Researcher: The target is a ubiquitin-like domain-containing protein from the mimosoid clade: MGEDEELALHSRSQSSETYRKQLALSPMDRVPEYPSIIVKVASQDGRKLSFRIKRDTELIKLLLVFCERKEVSYRYMRFLYHGRRIRGKQTPRHLNMKDGDEIDAMTEQGGGAPSSGCCS

The starting design is a 67-residue minibinder: PELFERRLARDPEPVVREMRRMLRGYFGMSRERLERLAARGPEAMYRYIMRRGDEELREILESFLAQ

Computed backbone of the complex, before any changes:
């Protein structure tokens, strides 16, 4: 039953009224009550910015806001989760992120050359 | 492009807002430069992103437009 989490169910579970009423119906429907989680993005200077993001929302949206606030270009940045480089199209669900988890923001060394990554 | 035009016609404000965020956050475009590009219209913003962005950024924008 994996497909219902990704497609139709996910959007509708944003509707808190319907979602809350369903929670009272069955013990097996103790679905995670956190349609969103807090993700912190840590700069190399130790400062952290906290963002609330839905588990199915692409991280690029959060990372672009971070870059705008820090006045840096996303294409010159590298973002790591548990030491692994992440892609903006990934979601907290894909990375199995938990509430309060952190992403590390680092500059691409070499003067910010945009071609430093294979990536993705 | 037809997806872009259709989505823009439905409600242009969210589309322009998303593109501005991409131009500012992904490309690091200055406010002044962004306004000059935006003055050429949302189509110019779209073309810039699609031509200069990497595959990931283009996929992200297209996914947003499909919503």

Where does it sit?

Modeller: On a helical stretch of the target, from Ile60 to Glu68, and on loops that include Ser73, Tyr74, Arg75, Gly88 and Lys89. Every structure and outcome here is computed, with no affinity measured.

Researcher: The first round is p.Met22Val + p.Tyr26Gln. What happens?

Modeller: The pair is expected to hurt badly. In the binder's second helix, Met22 grazes target Leu64, while Tyr26 lies against target Tyr74 and Arg75 and pairs with them through backbone hydrogen bonds. The variant has no reliable pose. Losing the ring is a plausible cause, but the substitutions aren't separated.

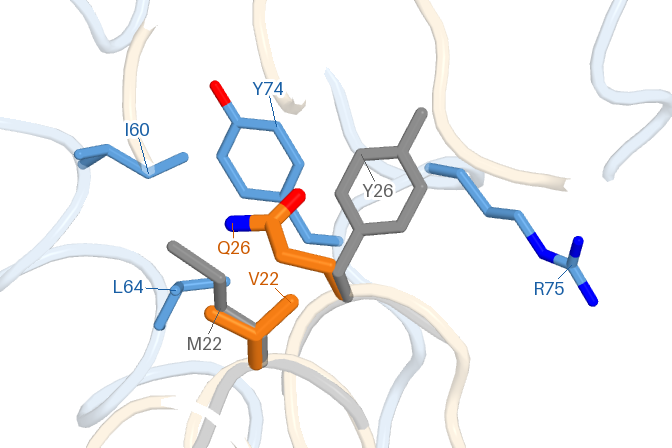
The p.Met22Val + p.Tyr26Gln variant on the earlier pose, with old side chains gray, new ones orange, and target Ile60, Leu64, Tyr74 and Arg75 blue. Each close-up shows one of several predicted models, with close polar atoms joined by dashes; some don't hold up in repeat predictions, and the text doesn't count them.

Researcher: What about p.Glu5Arg, in the first helix?

Modeller: It is predicted to be harmless but no real help. Neither side chain keeps contact with the target. Binder Arg31 gains a salt bridge to target Glu68, without evident benefit, so the start remains the working design.

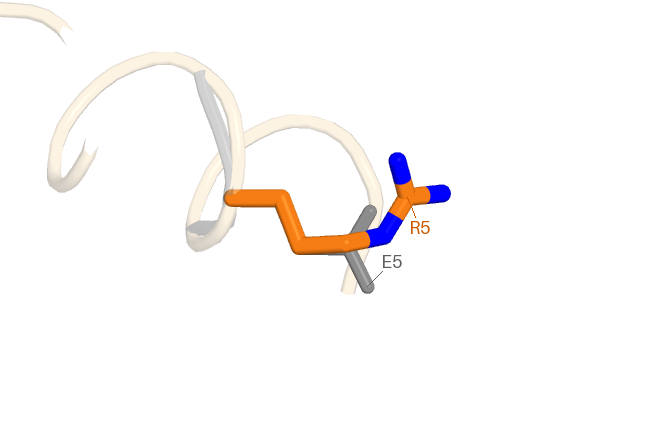
The p.Glu5Arg site, with the old binder laid onto the new pose.

Researcher: And p.Tyr26Val + p.Glu59His?

Modeller: This variant is predicted to bind far worse. Tyr26 is replaced again, along with Glu59, which rests on target Lys89 from the fifth helix. No dependable pose emerges, and either change could be responsible.

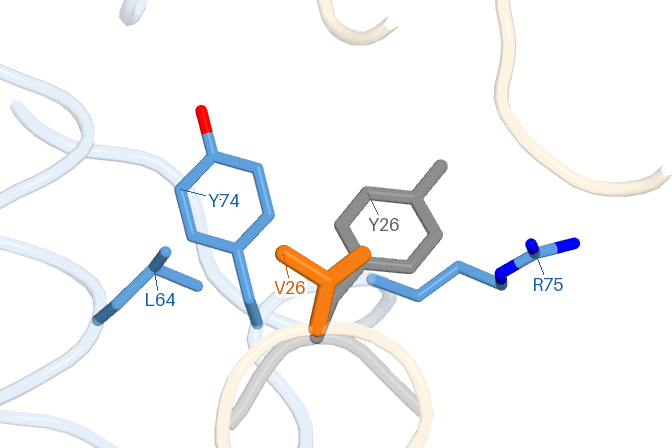
The p.Tyr26Val substitution beside target Leu64, Tyr74 and Arg75.

Researcher: How does p.Arg21Gly fare?

Modeller: Its predicted effect is positive, and it enters the working design. Arg21, in the second helix, lies across target Leu64 and Val65, whereas glycine only brushes Leu64. Binder Glu59 also loses its contact with target Lys89. These losses don't explain the gain.

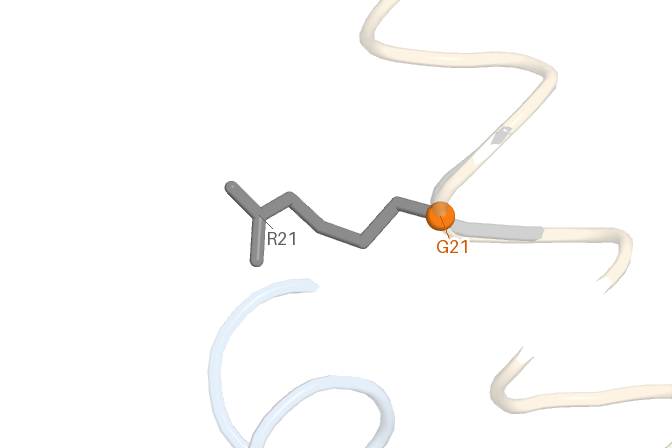
The p.Arg21Gly site, with the old binder laid onto the new pose.

Researcher: Next is p.Phe27Ala.

Modeller: That is predicted to be very harmful. Phe27, at the end of the second helix, hydrogen-bonds through its backbone to target Ser73. Alanine has the same backbone yet yields no trustworthy pose, so the ring may hold this segment in shape.

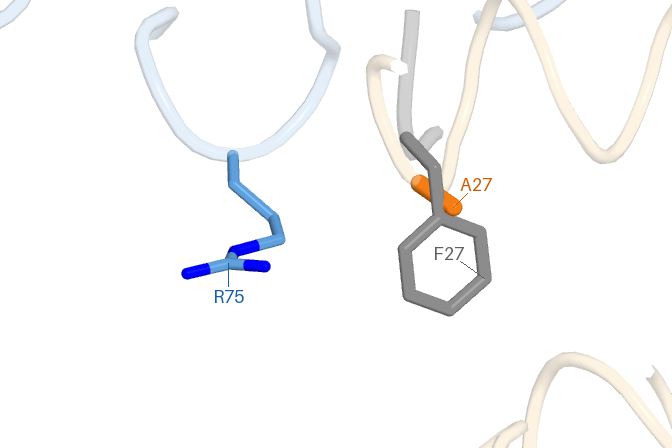
The p.Phe27Ala substitution near target Arg75.

Researcher: What does p.Asp11Val do?

Modeller: It is expected to make a weaker binder. This loop position has no lasting target contact with either residue. Binder Met22 now settles against target Leu64, and binder Phe64 against target Lys61, so the contacts leave the decline unexplained.

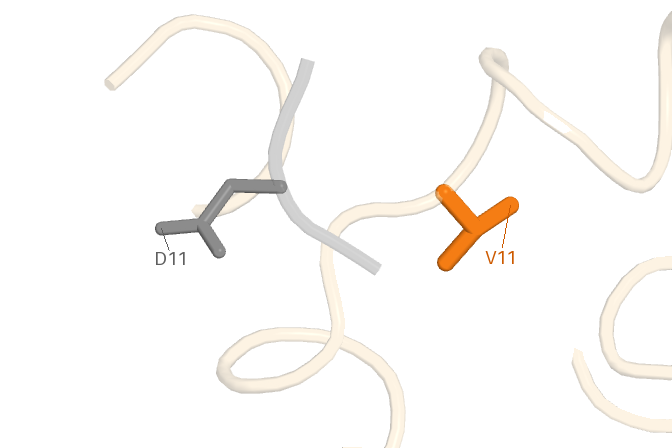
The p.Asp11Val site, with the old binder laid onto the new pose.

Researcher: And p.Phe27His?

Modeller: The predicted effect is strongly negative. The pose with its bond to target Ser73 gives way to an uncertain one. Histidine keeps a ring, but a smaller, more polar one, which suggests that hydrophobic bulk matters here.

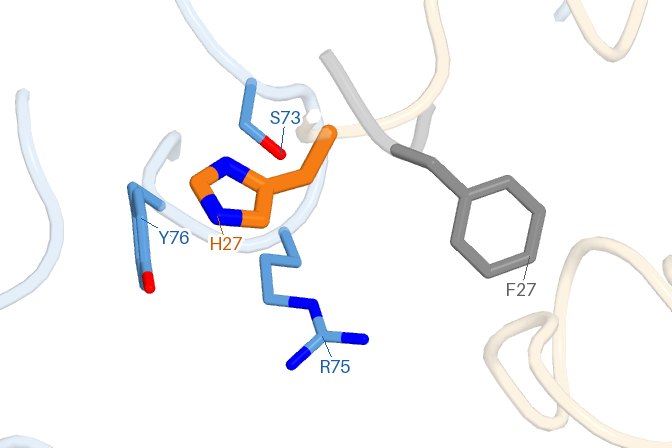
The p.Phe27His substitution with target Ser73, Arg75 and Tyr76.

Researcher: What about p.Glu18Tyr, in the second helix?

Modeller: It is expected to help, and joins Gly21 in the working design. Glu18 forms a salt bridge with target Lys61, and tyrosine packs against that lysine instead. A ring can cover lysine's hydrocarbon stem, which may be worth more than an exposed charge pair. The pose also shifts, so the gain may not be purely local.

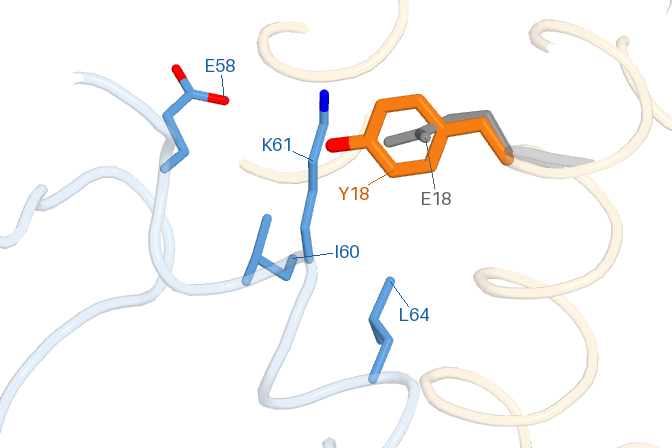
The p.Glu18Tyr substitution with target Glu58, Ile60, Lys61 and Leu64, the old binder laid onto the new pose.

Researcher: Now p.Arg24Trp + p.Gly28Leu.

Modeller: The result is expected to be a much weaker binder. Arg24 lies against target Glu68 and forms a salt bridge with it, while Gly28, in the following loop, skims target Ser73. The variant can't be placed with confidence. Lost charge pairing or crowding at the turn could each account for that.

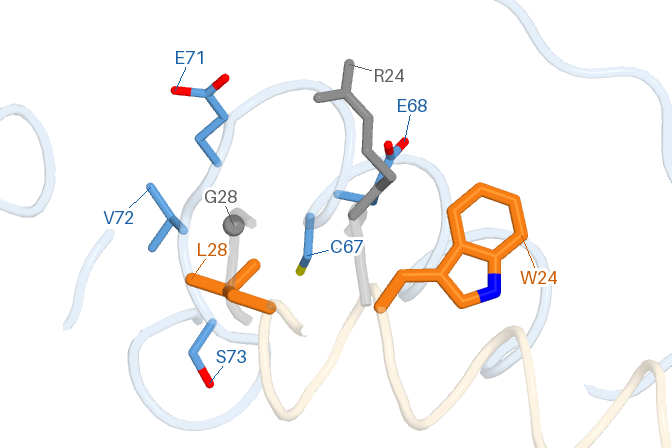
The p.Arg24Trp + p.Gly28Leu substitutions with target Cys67, Glu68, Glu71, Val72 and Ser73.

Researcher: How about p.Ile60Tyr, in the binder's fifth helix?

Modeller: It is predicted to bind much worse. The binder's isoleucine nestles against the target's own Ile60, Gly88 and Lys89. Tyrosine keeps those contacts and adds hydrogen bonds to the backbone of Gly88 and Lys89. The contacts alone don't explain the drop, though a long, polar-tipped ring may fit less comfortably than a compact aliphatic group.

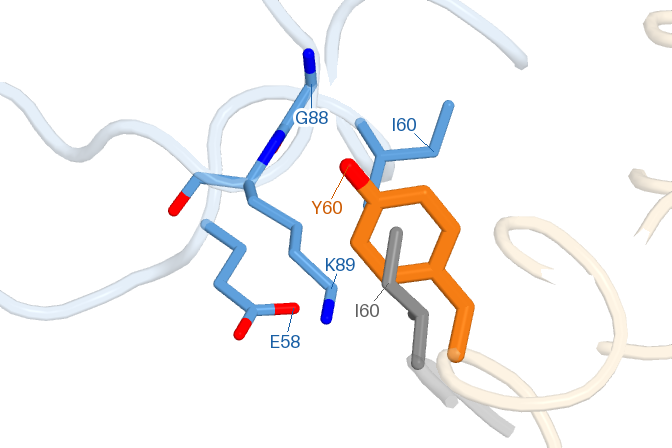
The p.Ile60Tyr substitution with target Glu58, Ile60, Gly88 and Lys89.

Researcher: And p.Pro12Ala + p.Tyr48Leu?

Modeller: Together they are predicted to be highly harmful. Neither Pro12, starting the second helix, nor Tyr48, in the fourth, steadily touches the target, yet the pose becomes unreliable. One or both may support the binder's fold.

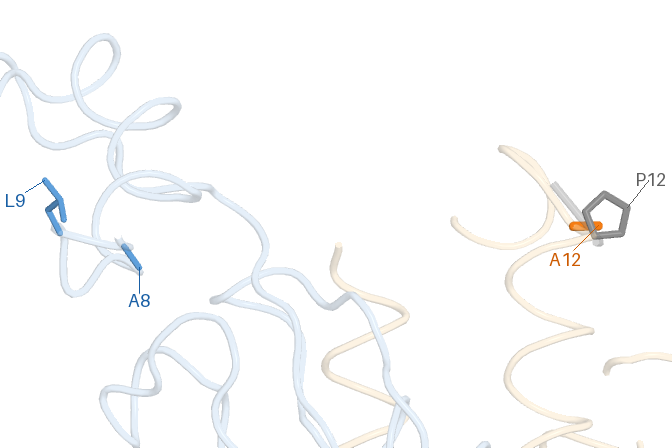
The p.Pro12Ala substitution near target Ala8 and Leu9.

Researcher: What happens with p.Gly25Tyr?

Modeller: It is expected to hurt severely. Binder Gly25 makes a backbone-to-backbone hydrogen bond with target Tyr74, and tyrosine leaves no credible pose. Having no side chain probably lets the second helix approach closely enough for that bond.

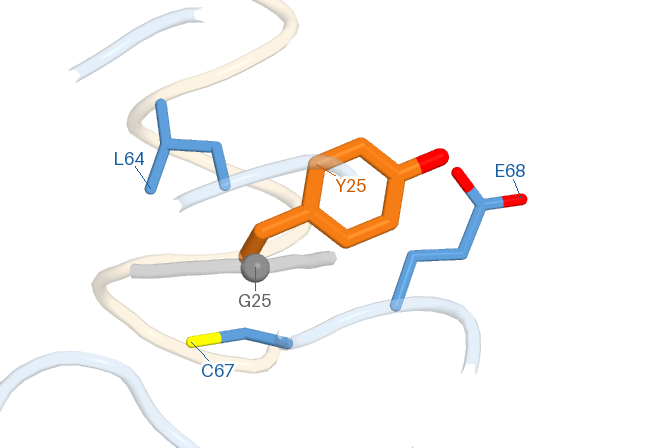
The p.Gly25Tyr substitution with target Leu64, Cys67 and Glu68.

Researcher: And p.Phe27Val?

Modeller: This too is predicted to bind far worse, with no dependable pose to preserve the bond to target Ser73. Valine is hydrophobic but short and branched. Taken with alanine and histidine, it suggests that the position needs both size and nonpolar character.

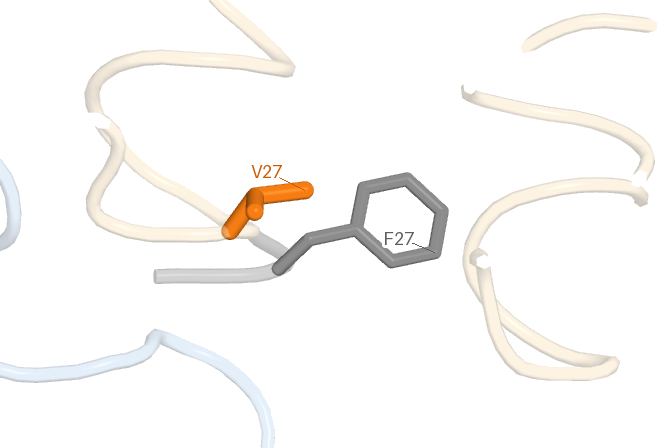
A close-up of the p.Phe27Val substitution.

Researcher: What about p.Gly21Arg + p.Glu32Arg?

Modeller: The predicted effect is large and positive, and both go into the working design. Where glycine only brushes target Leu64, the restored Arg21 covers Leu64 and Val65, presumably with its hydrocarbon stem. Position 32, in the third helix, has no stable target contact before or after. Neither substitution can take sole credit, especially as removing Arg21 is favorable in the earlier design. Its value may depend on Tyr18, or the gain may come from Arg32.

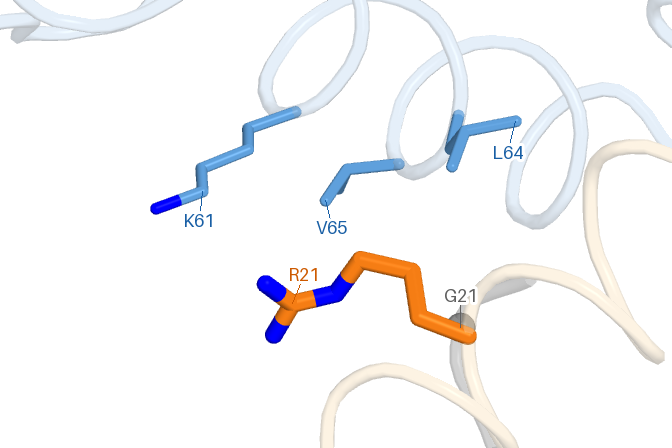
The p.Gly21Arg substitution with target Lys61, Leu64 and Val65.

Researcher: How does p.Tyr26Trp do?

Modeller: It is predicted to be harmful. Tryptophan still rests on target Tyr74 and Arg75 and also reaches target Ile60 and Leu64, but the backbone hydrogen bonds disappear. The larger ring may push the backbones out of alignment.

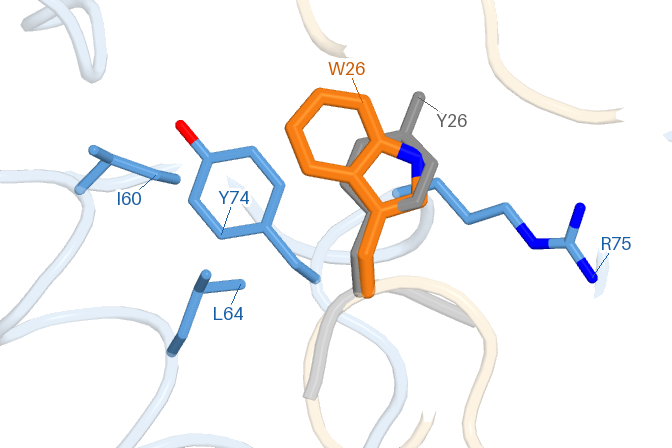
The p.Tyr26Trp substitution with target Ile60, Leu64, Tyr74 and Arg75.

Researcher: And p.Glu56Ile?

Modeller: That is expected to give a far weaker binder. Glu56, in the fifth helix, hydrogen-bonds to the backbone of target Gly88 and lies against Lys89. Isoleucine merely leans on Gly88. Its side chain cannot accept a hydrogen bond, which probably contributes to the loss.

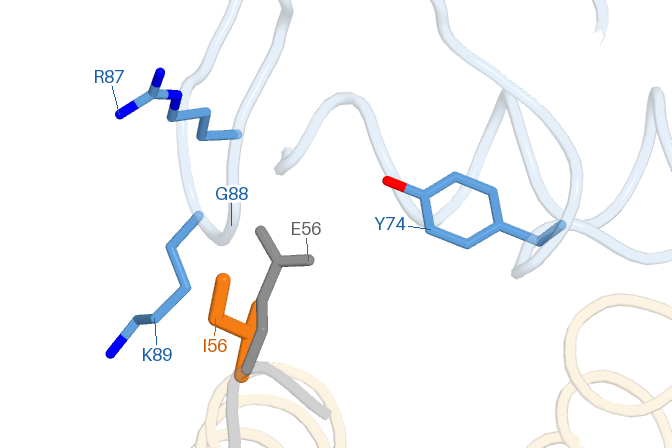
The p.Glu56Ile substitution with target Tyr74, Arg87, Gly88 and Lys89.

Researcher: Which design is best overall?

Modeller: The one from round fourteen, which differs from the start by p.Glu18Tyr + p.Glu32Arg. It has a confidently modelled interface and is predicted to bind far better than the start. Its sequence is: PELFERRLARDPEPVVRYMRRMLRGYFGMSRRRLERLAARGPEAMYRYIMRRGDEELREILESFLAQ

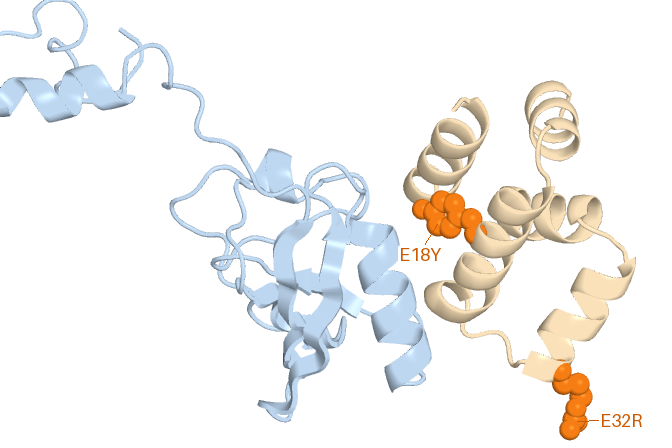
The final complex, with the target pale blue, the binder pale orange and side chains that differ from the start as orange spheres.

Researcher: So what does this target want from a binder?

Modeller: The predictions favor a second helix that carries most of the interface. That means an aromatic Tyr18 against target Lys61 and a positive Arg24 paired with target Glu68. Arg21 covers target Leu64 and Val65, though its benefit is uncertain. Gly25 and Tyr26 bring the binder's backbone up to target Tyr74 and Arg75, with a large, nonpolar Phe27 apparently supporting them. From the fifth helix, Glu56 supplies a hydrogen-bond acceptor for target Gly88, and a compact, hydrophobic Ile60 meets target Ile60 and Lys89.

They disfavor bulk at binder position 25, tryptophan at 26, smaller or more polar residues at 27, isoleucine at 56 and tyrosine at 60. Positions without steady target contacts, such as Asp11, also call for care, and added contacts alone are no sign of better predicted binding.